User: The target is the probable molybdenum cofactor guanylyltransferase from Staphylococcaceae.

Target sequence: MRTIGIILTGGRSTRFGEDKSLYKIDGKPMYQHVYDLVDDSGVTDEIIISTNETLKDEFGAHQVIVDEPSLTDVGPLGGLYAVAKKYPGSRFILVSCDTPYIPSSWIKRLVEHAEAQPGKSIITLENSMLHPTIAVFDDPELVDKLATHLNSGGRSIRSFFDQIDVTFLDVIEEGFDRENFININRKSELK

Starting minibinder: QEEDDDDDDKDYKEFRKEWKEIIKERREANGGESTEEEDRQLFKILLEEFIPLRRLRRELRRRQ

A model of the two together, with the target as the first chain:
């Protein structure tokens, strides 16, 4: 089984005044920080930048997949679907560019739990906050379930949990520091 | 058209409200000594029950 990392980009960044995924922290774009931490985890066979048509050329030599033409602007599940169609039967690590400070060891921990529980998707839980875009998706029917959910108008990852077998992994219980799991929505939240 | 999906954030928001009420009552009953760890563990237990219950409710509505 292959493990594919997906870096979600292209979300709305109204409070940033510019595209958040391309905003540079210490000279490196935010998406690249997330790419590097996922790569440094040592658990991926491939890492894909999930983005939209507007941004598709902004990621240099990285492998990029855009949303399916009929399912644009449908949220993070659209990106997951487009990648899953290209890599059927894989395990997917989904990480938003909004969480650039998560430790690589957390990505490794998620995959360790997923390997121990084939067919279960593992979702990050941080201090009673659900992070559905720090997650591992592992379902033998993932592509078909995503197609059905999205084509019926489903959009949120939380609603998609009804279709798959999920479990929740608490960062505190696993010995991790919750401060590393902040979503960056404003420049003031950068370290 | 997919009202179940439109209600996801509403259902989850209602779930979180219920959790907050429960921990508030537990803290008052325990003299304000309930720990963050206990509250966090309760949240996880309730969340794991929430998903199957929502799935069941959707199935019952579909069968009419």
């Amino acid at each position: 089984m292959r493990t594919i990392g997906i870096i979600l980009t292209g979300g709305r960044s109204t409070r940033f005044g510019e595209d958040k995924s391309l905003y540079k922290i210490d000279g490196k774009p935010m998406y690249q920080h997330v790419y590097d931490l996922v790569d440094d985890s040592g658990v991926t066979d491939e890492i894909i930048i999930s983005t939209n048509e507007t941004l598709k050329d902004e990621f240099g030599a990285h492998q990029v997949i855009v949303d399916e033409p009929s399912l644009t602007d449908v949220g993070p599940l659209g990106g997951l679907y487009a990648v899953a169609k290209k890599y059927p039967g894989s395990r997917f690590i989904l990480v938003s560019c909004d969480t650039p400070y998560i430790p690589s060891s957390w990505i490794k921990r998620l995959v360790e739990h997923a390997e121990a529980q084939p067919g279960k998707s593992i979702i990050t839980l941080e201090n009673s906050m659900l992070h559905p875009t720090i997650a591992v998706f592992d379902d033998p029917e993932l592509v078909d379930k995503l197609a059905t959910h999205l084509n019926s108008g489903g959009r949120s990852i939380r609603s998609f949990f009804d279709q798959i077998d999920v479990t929740f992994l608490d960062v505190i219980e696993e010995g991790f520091d919750r401060e590393n799991f902040i979503n960056i929505n404003r420049k003031s939240e950068l370290k | 058209q997919e009202e179940d999906d439109d209600d996801d954030d509403k259902d989850y928001k209602e779930f979180r409200k219920e959790w907050k009420e429960i921990i508030k009552e537990r803290r008052e009953a325990n003299g304000g000594e309930s720990t963050e760890e206990e509250d966090r563990q309760l949240f996880k237990i309730l969340l794991e029950e929430f998903i199957p219950l929502r799935r069941l409710r959707r199935e019952l509505r579909r069968r009419q």

Advisor: All structures and binding changes here come from computer prediction, not laboratory measurement.

User: What happens with binder edits Glu36 to Trp, Phe43 to Asn and Leu47 to Tyr?

Advisor: This mutant is predicted to bind far worse, with no reliable pose. In helix 2, Phe43 and Leu47 originally cover a largely hydrophobic target patch of Leu125, Ser128, Leu130 and Phe168, which may suit polar groups poorly. Glu36 only grazes target Arg178.

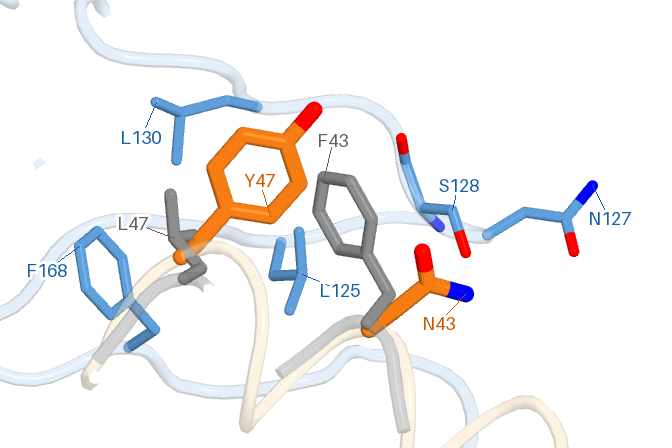
Leu47 to Tyr and Phe43 to Asn, overlaid on the earlier pose near target Leu125 and Phe168, with old side chains gray, new ones orange and target residues blue. Throughout, dashed lines are the polar contacts of just the one model drawn; the discussion ignores those that don't recur across predictions.

User: And Asp5 to Glu, Lys44 to Pro and Leu47 to Ile?

Advisor: They are expected to reduce affinity sharply, leaving placement uncertain. Proline cannot reproduce Lys44's bonds to target Glu173 and the Phe168 backbone, and isoleucine reshapes a hydrophobic contact, but neither edit is tested alone.

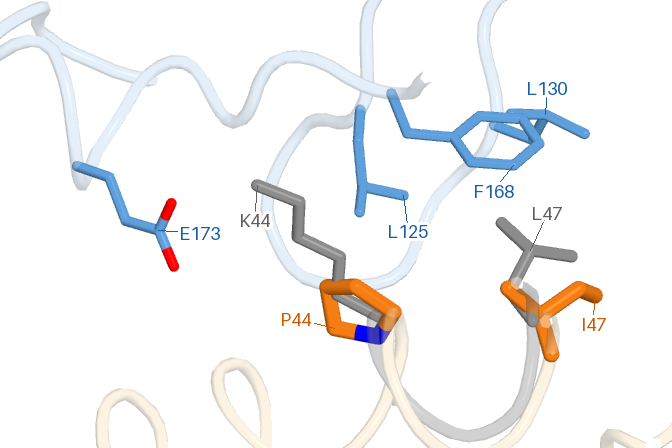
Lys44 to Pro and Leu47 to Ile, overlaid on the earlier pose near target Phe168 and Glu173.

User: What about Tyr12 to Trp with Glu48 to Gln?

Advisor: The pair is inferior by the score. The larger ring in helix 1 adds contact with target Phe161 and a hydrogen bond to the Arg158 backbone. However, the binder shifts, its Arg54 loses its bond to that backbone, and position 48 leaves target Phe168.

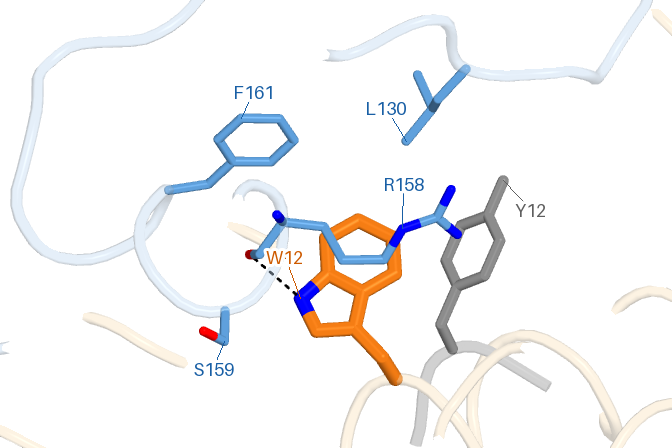
Tyr12 to Trp beside target Leu130, Arg158 and Phe161.

User: Asp8 to Asn and Asp9 to Glu?

Advisor: The mutant is predicted to bind much worse and has no dependable pose. These helix 1 aspartates only brush target Ser156 and Arg158, so their contacts don't explain the drop.

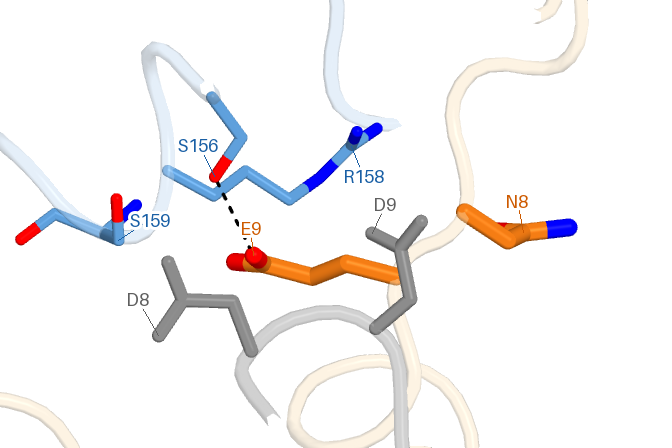
Asp8 to Asn and Asp9 to Glu near target Ser156 and Arg158.

User: How do Phe43 to Asp, Lys44 to Thr and Ile51 to Thr fare?

Advisor: They are far inferior by the score, with no trustworthy pose. Small polar residues replace side chains resting on target Leu125 and Phe161, probably sacrificing hydrophobic packing.

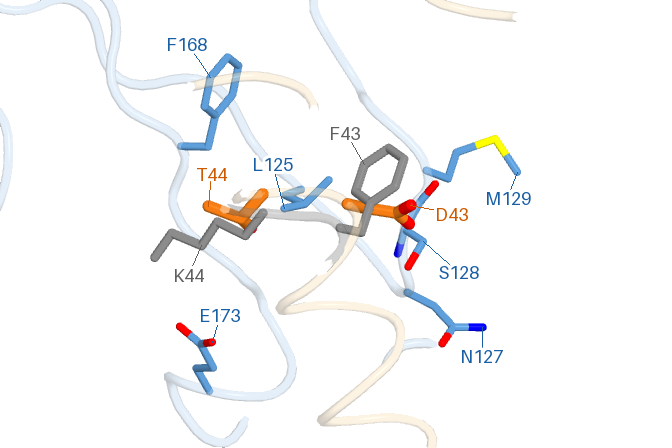
Phe43 to Asp and Lys44 to Thr, overlaid on the earlier pose near target Leu125 and Glu173.

User: Asp5 to Leu, Phe43 to Thr and Glu48 to Phe?

Advisor: This set is expected to reduce affinity greatly, and placement is unresolved. Losing the ring against target Leu125 is again a possible cause, though Glu48's contact with target Phe168 is also at stake.

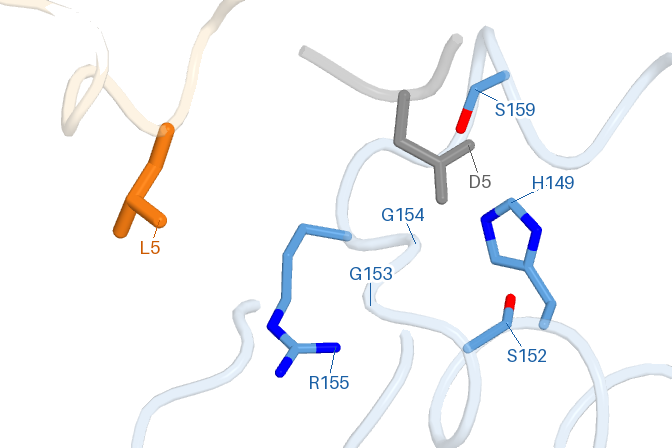
Asp5 to Leu, overlaid on the earlier pose near target Gly154 and Arg155.

User: What of Arg40 to Gln, Gln41 to Ser and Arg58 to Ile?

Advisor: The mutant is predicted to bind worse, without a convincing pose. The arginines form salt bridges with target Asp170 and Asp162, which neutral replacements cannot keep.

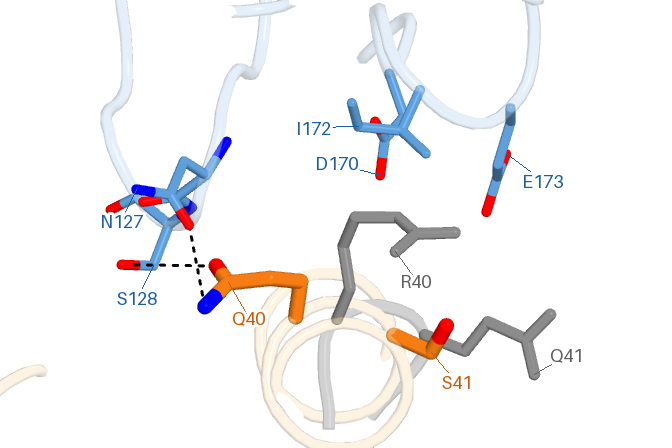
Arg40 to Gln and Gln41 to Ser near target Asp170 and Glu173.

User: Arg16 to Phe, Gln41 to Arg and Arg54 to Leu?

Advisor: These are expected to enhance affinity, and the mutant becomes the working design. Position 16 trades a hydrogen bond to the target Ser128 backbone for packing against Leu130, a natural partner for phenylalanine. Leu54 gives up the salt bridge with target Asp162, and Arg41 only skims Glu173. The pose shifts, letting binder Tyr12 bond to the target Arg158 backbone. No single edit can take the credit.

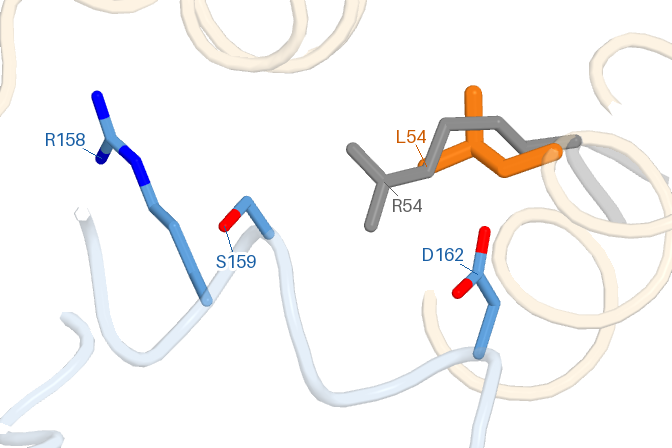
Arg54 to Leu near target Arg158 and Asp162.

User: From there, Asp4 to His, Asp9 to Glu and Glu48 to Arg?

Advisor: The result is far inferior by the score, with placement uncertain. In the working design, Glu48 hydrogen-bonds to target Thr167 and lies against Phe168, where a long, positive arginine may fit poorly. The other edits could also contribute.

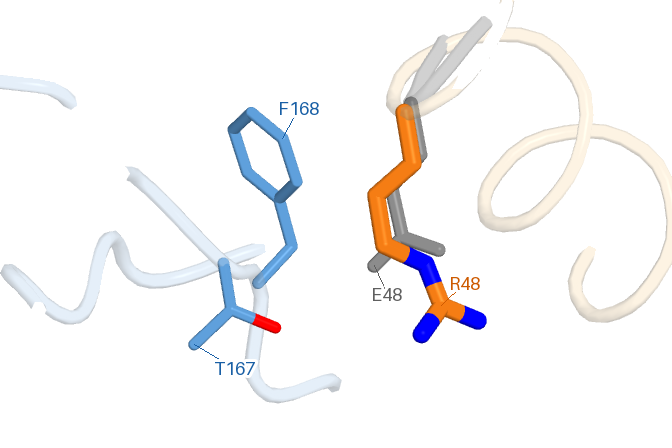
Glu48 to Arg, overlaid on the earlier pose near target Thr167 and Phe168.

User: Asp9 to Gln, Arg40 to Tyr and Leu47 to Phe?

Advisor: This mutant is predicted to bind much worse and lacks a reliable pose. Glutamine removes the charge that pairs with target Arg158, while the rings may fit badly against target Asn127, Ile172 and Phe168.

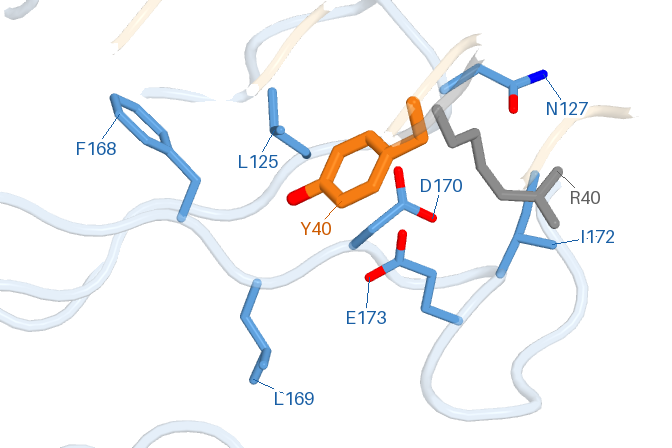
Arg40 to Tyr, overlaid on the earlier pose near target Asn127 and Ile172.

User: What about Asp8 to Val with Asp9 to Glu?

Advisor: The pair is superior by the score and joins the working design. Val8 rests on target Ser159 as aspartate did, perhaps more comfortably without a charge. Glu9 retains the bonds to target Ser156 and Arg158, and binder Asp5 gains hydrogen bonds to that loop region. Glu9 is evidently tolerated here, despite appearing in earlier losses.

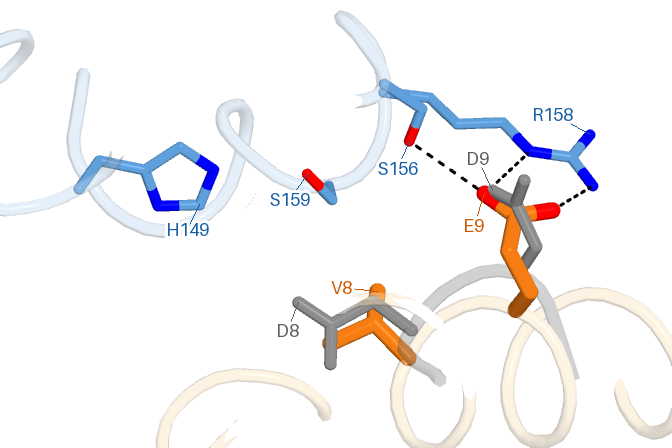
Asp8 to Val and Asp9 to Glu beside target Ser156, Arg158 and Ser159.

User: Asp5 to Glu and Arg40 to Leu?

Advisor: They are expected to reduce affinity steeply, with no dependable pose. Asp5 bonds to the target's Arg155 and Ser156 backbone, and Arg40 to Asn127. Glutamate keeps its acidic group, whereas leucine's side chain cannot hydrogen-bond, making it the likelier cause.

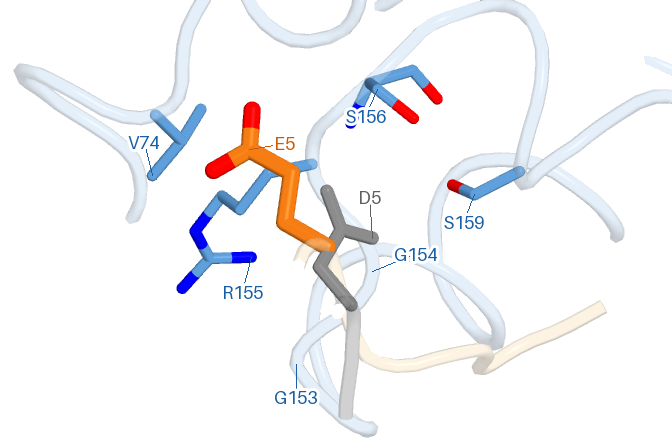
Asp5 to Glu, overlaid on the earlier pose near target Arg155 and Ser156.

User: Tyr12 to Trp, Ile23 to Lys and Lys44 to Pro?

Advisor: This mutant is predicted to bind better and becomes the working design. Trp12 keeps tyrosine's contacts with target Arg158 and adds Leu130 and Phe161, plausibly covering more hydrophobic surface. Pro44 loses lysine's polar bonds but stays on target Leu125; position 23 makes no lasting contact. Binder Trp19 and Glu36 gain hydrogen bonds to target Ser128 and Asn127. Both Trp12 and Pro44 appeared in losing mutants, so context seems to matter.

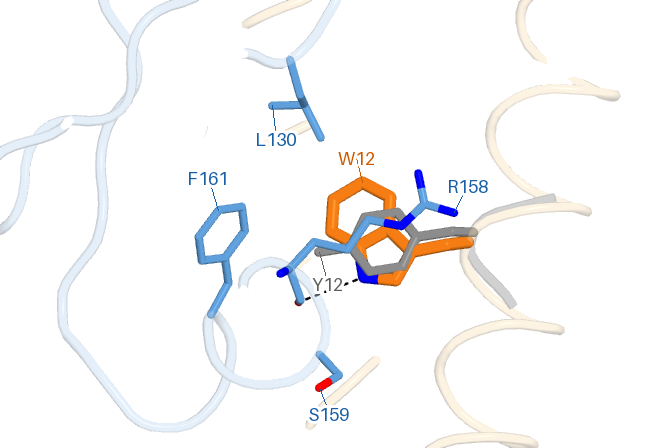
Tyr12 to Trp against target Leu130, Arg158 and Phe161.

User: Asp5 to Glu with Lys13 to Asp?

Advisor: Predicted affinity is about the same, so the working design stays. Glu5 adds hydrogen bonds to target Ser156, and position 13, previously free, forms a salt bridge with Arg158. Exposure to water may limit what these bonds are worth.

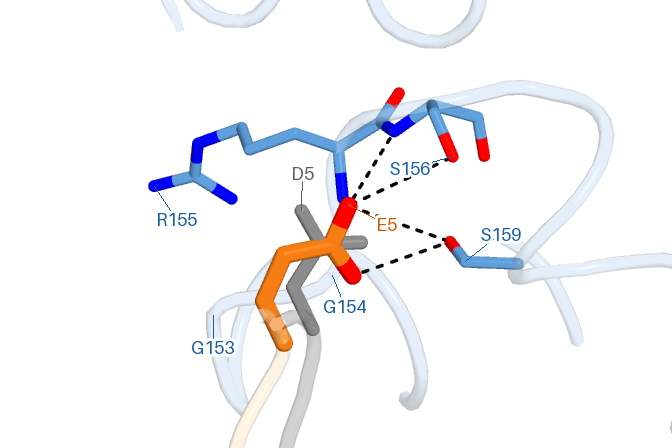
Asp5 to Glu beside target Arg155, Ser156 and Ser159.

User: Glu37 to Ile and Leu54 to Glu?

Advisor: The mutant is far inferior by the score, and its pose is uncertain. Leu54 lies against target Asp162, which would probably repel a glutamate. Glu37 has only marginal contact with target Glu173.

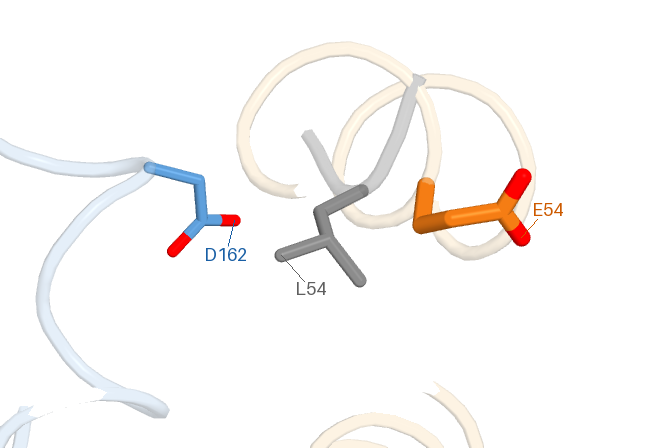
Leu54 to Glu, overlaid on the earlier pose near target Asp162.

User: Asp5 to Glu, Lys10 to Ala and Lys13 to Asp?

Advisor: These are expected to leave affinity essentially unchanged and are not kept. The extra bonds to target Ser156 and Arg158 recur. Position 10 stays clear of the target and appears to matter little.

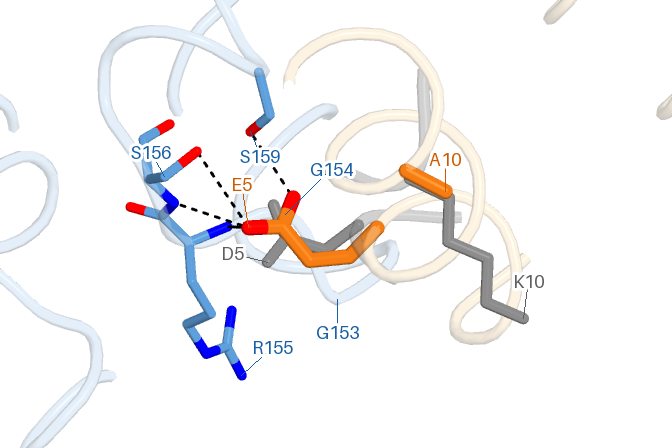
Asp5 to Glu and Lys10 to Ala, with target Arg155, Ser156 and Ser159.

User: Glu36 to Met, Arg41 to Phe and Ile51 to Thr?

Advisor: The mutant is predicted to bind far worse, with no trustworthy pose. Glu36 and Arg41 now form salt bridges with target Arg178 and Glu173, and both charges disappear. Threonine also offers less hydrophobic surface to target Phe161 and Val166.

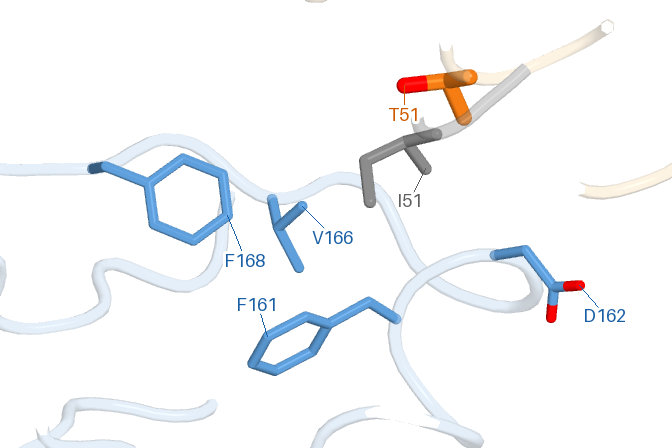
Ile51 to Thr near target Phe161, Asp162 and Val166.

User: Glu2 to Met and Glu48 to Gln?

Advisor: They are about level by the score and are not kept. Gln48 remains on target Phe168, exchanging a hydrogen bond to Thr167 for one to the Val166 backbone, so the charge seems dispensable here. Position 2, in the binder's opening loop, only brushes target Ser152 either way.

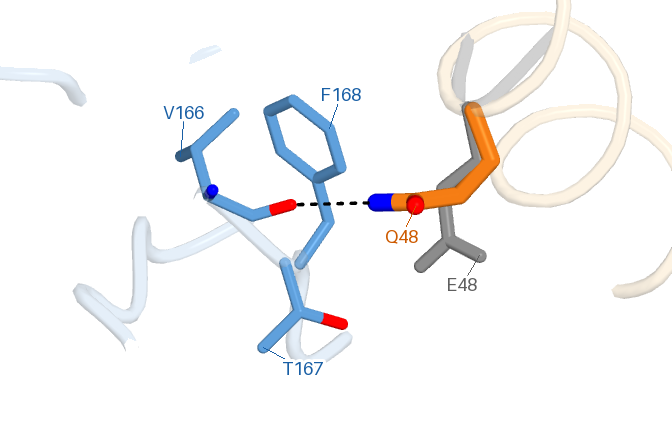
Glu48 to Gln beside target Val166, Thr167 and Phe168.

User: Which design is best overall?

Advisor: The working design is predicted to bind far better than the start, with a confidently modelled interface. It carries Asp8 to Val, Asp9 to Glu, Tyr12 to Trp, Arg16 to Phe, Ile23 to Lys, Gln41 to Arg, Lys44 to Pro and Arg54 to Leu.

Final sequence: QEEDDDDVEKDWKEFFKEWKEIKKERREANGGESTEEEDRRLFPILLEEFIPLLRLRRELRRRQ

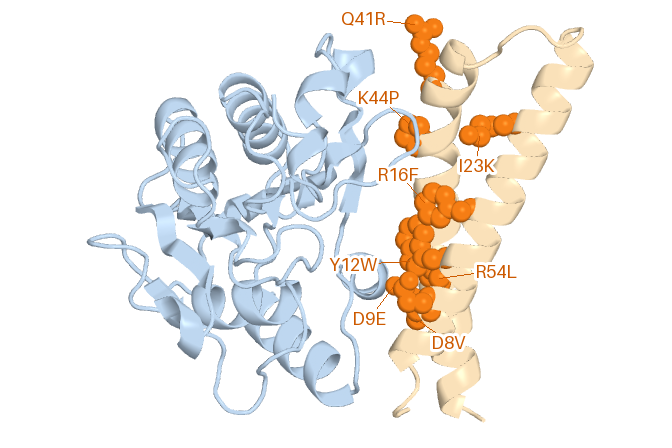
The final complex, with the target pale blue, the binder pale orange and changed side chains as orange spheres.

User: What does this target want from a binder?

Advisor: The predictions favor a hydrophobic center: binder Trp12 and Phe16 on target Leu130, Phe43 and Leu47 on Leu125, and Ile51 on Phe161 and Val166. Around it, they favor acids at binder positions 5 and 9 for the target's Arg155 to Ser159 stretch, and valine at 8. Binder Glu36 pairs with target Arg178, Arg40 and Arg41 with Glu173, and Arg58 with Asp162. Glutamate or glutamine serves at 48.

They disfavor polar residues at binder positions 43 and 51, replacing Leu47 or Arg40, and an acid at 54, though every such edit came with others. Extra polar bonds at the rim bring no clear predicted gain.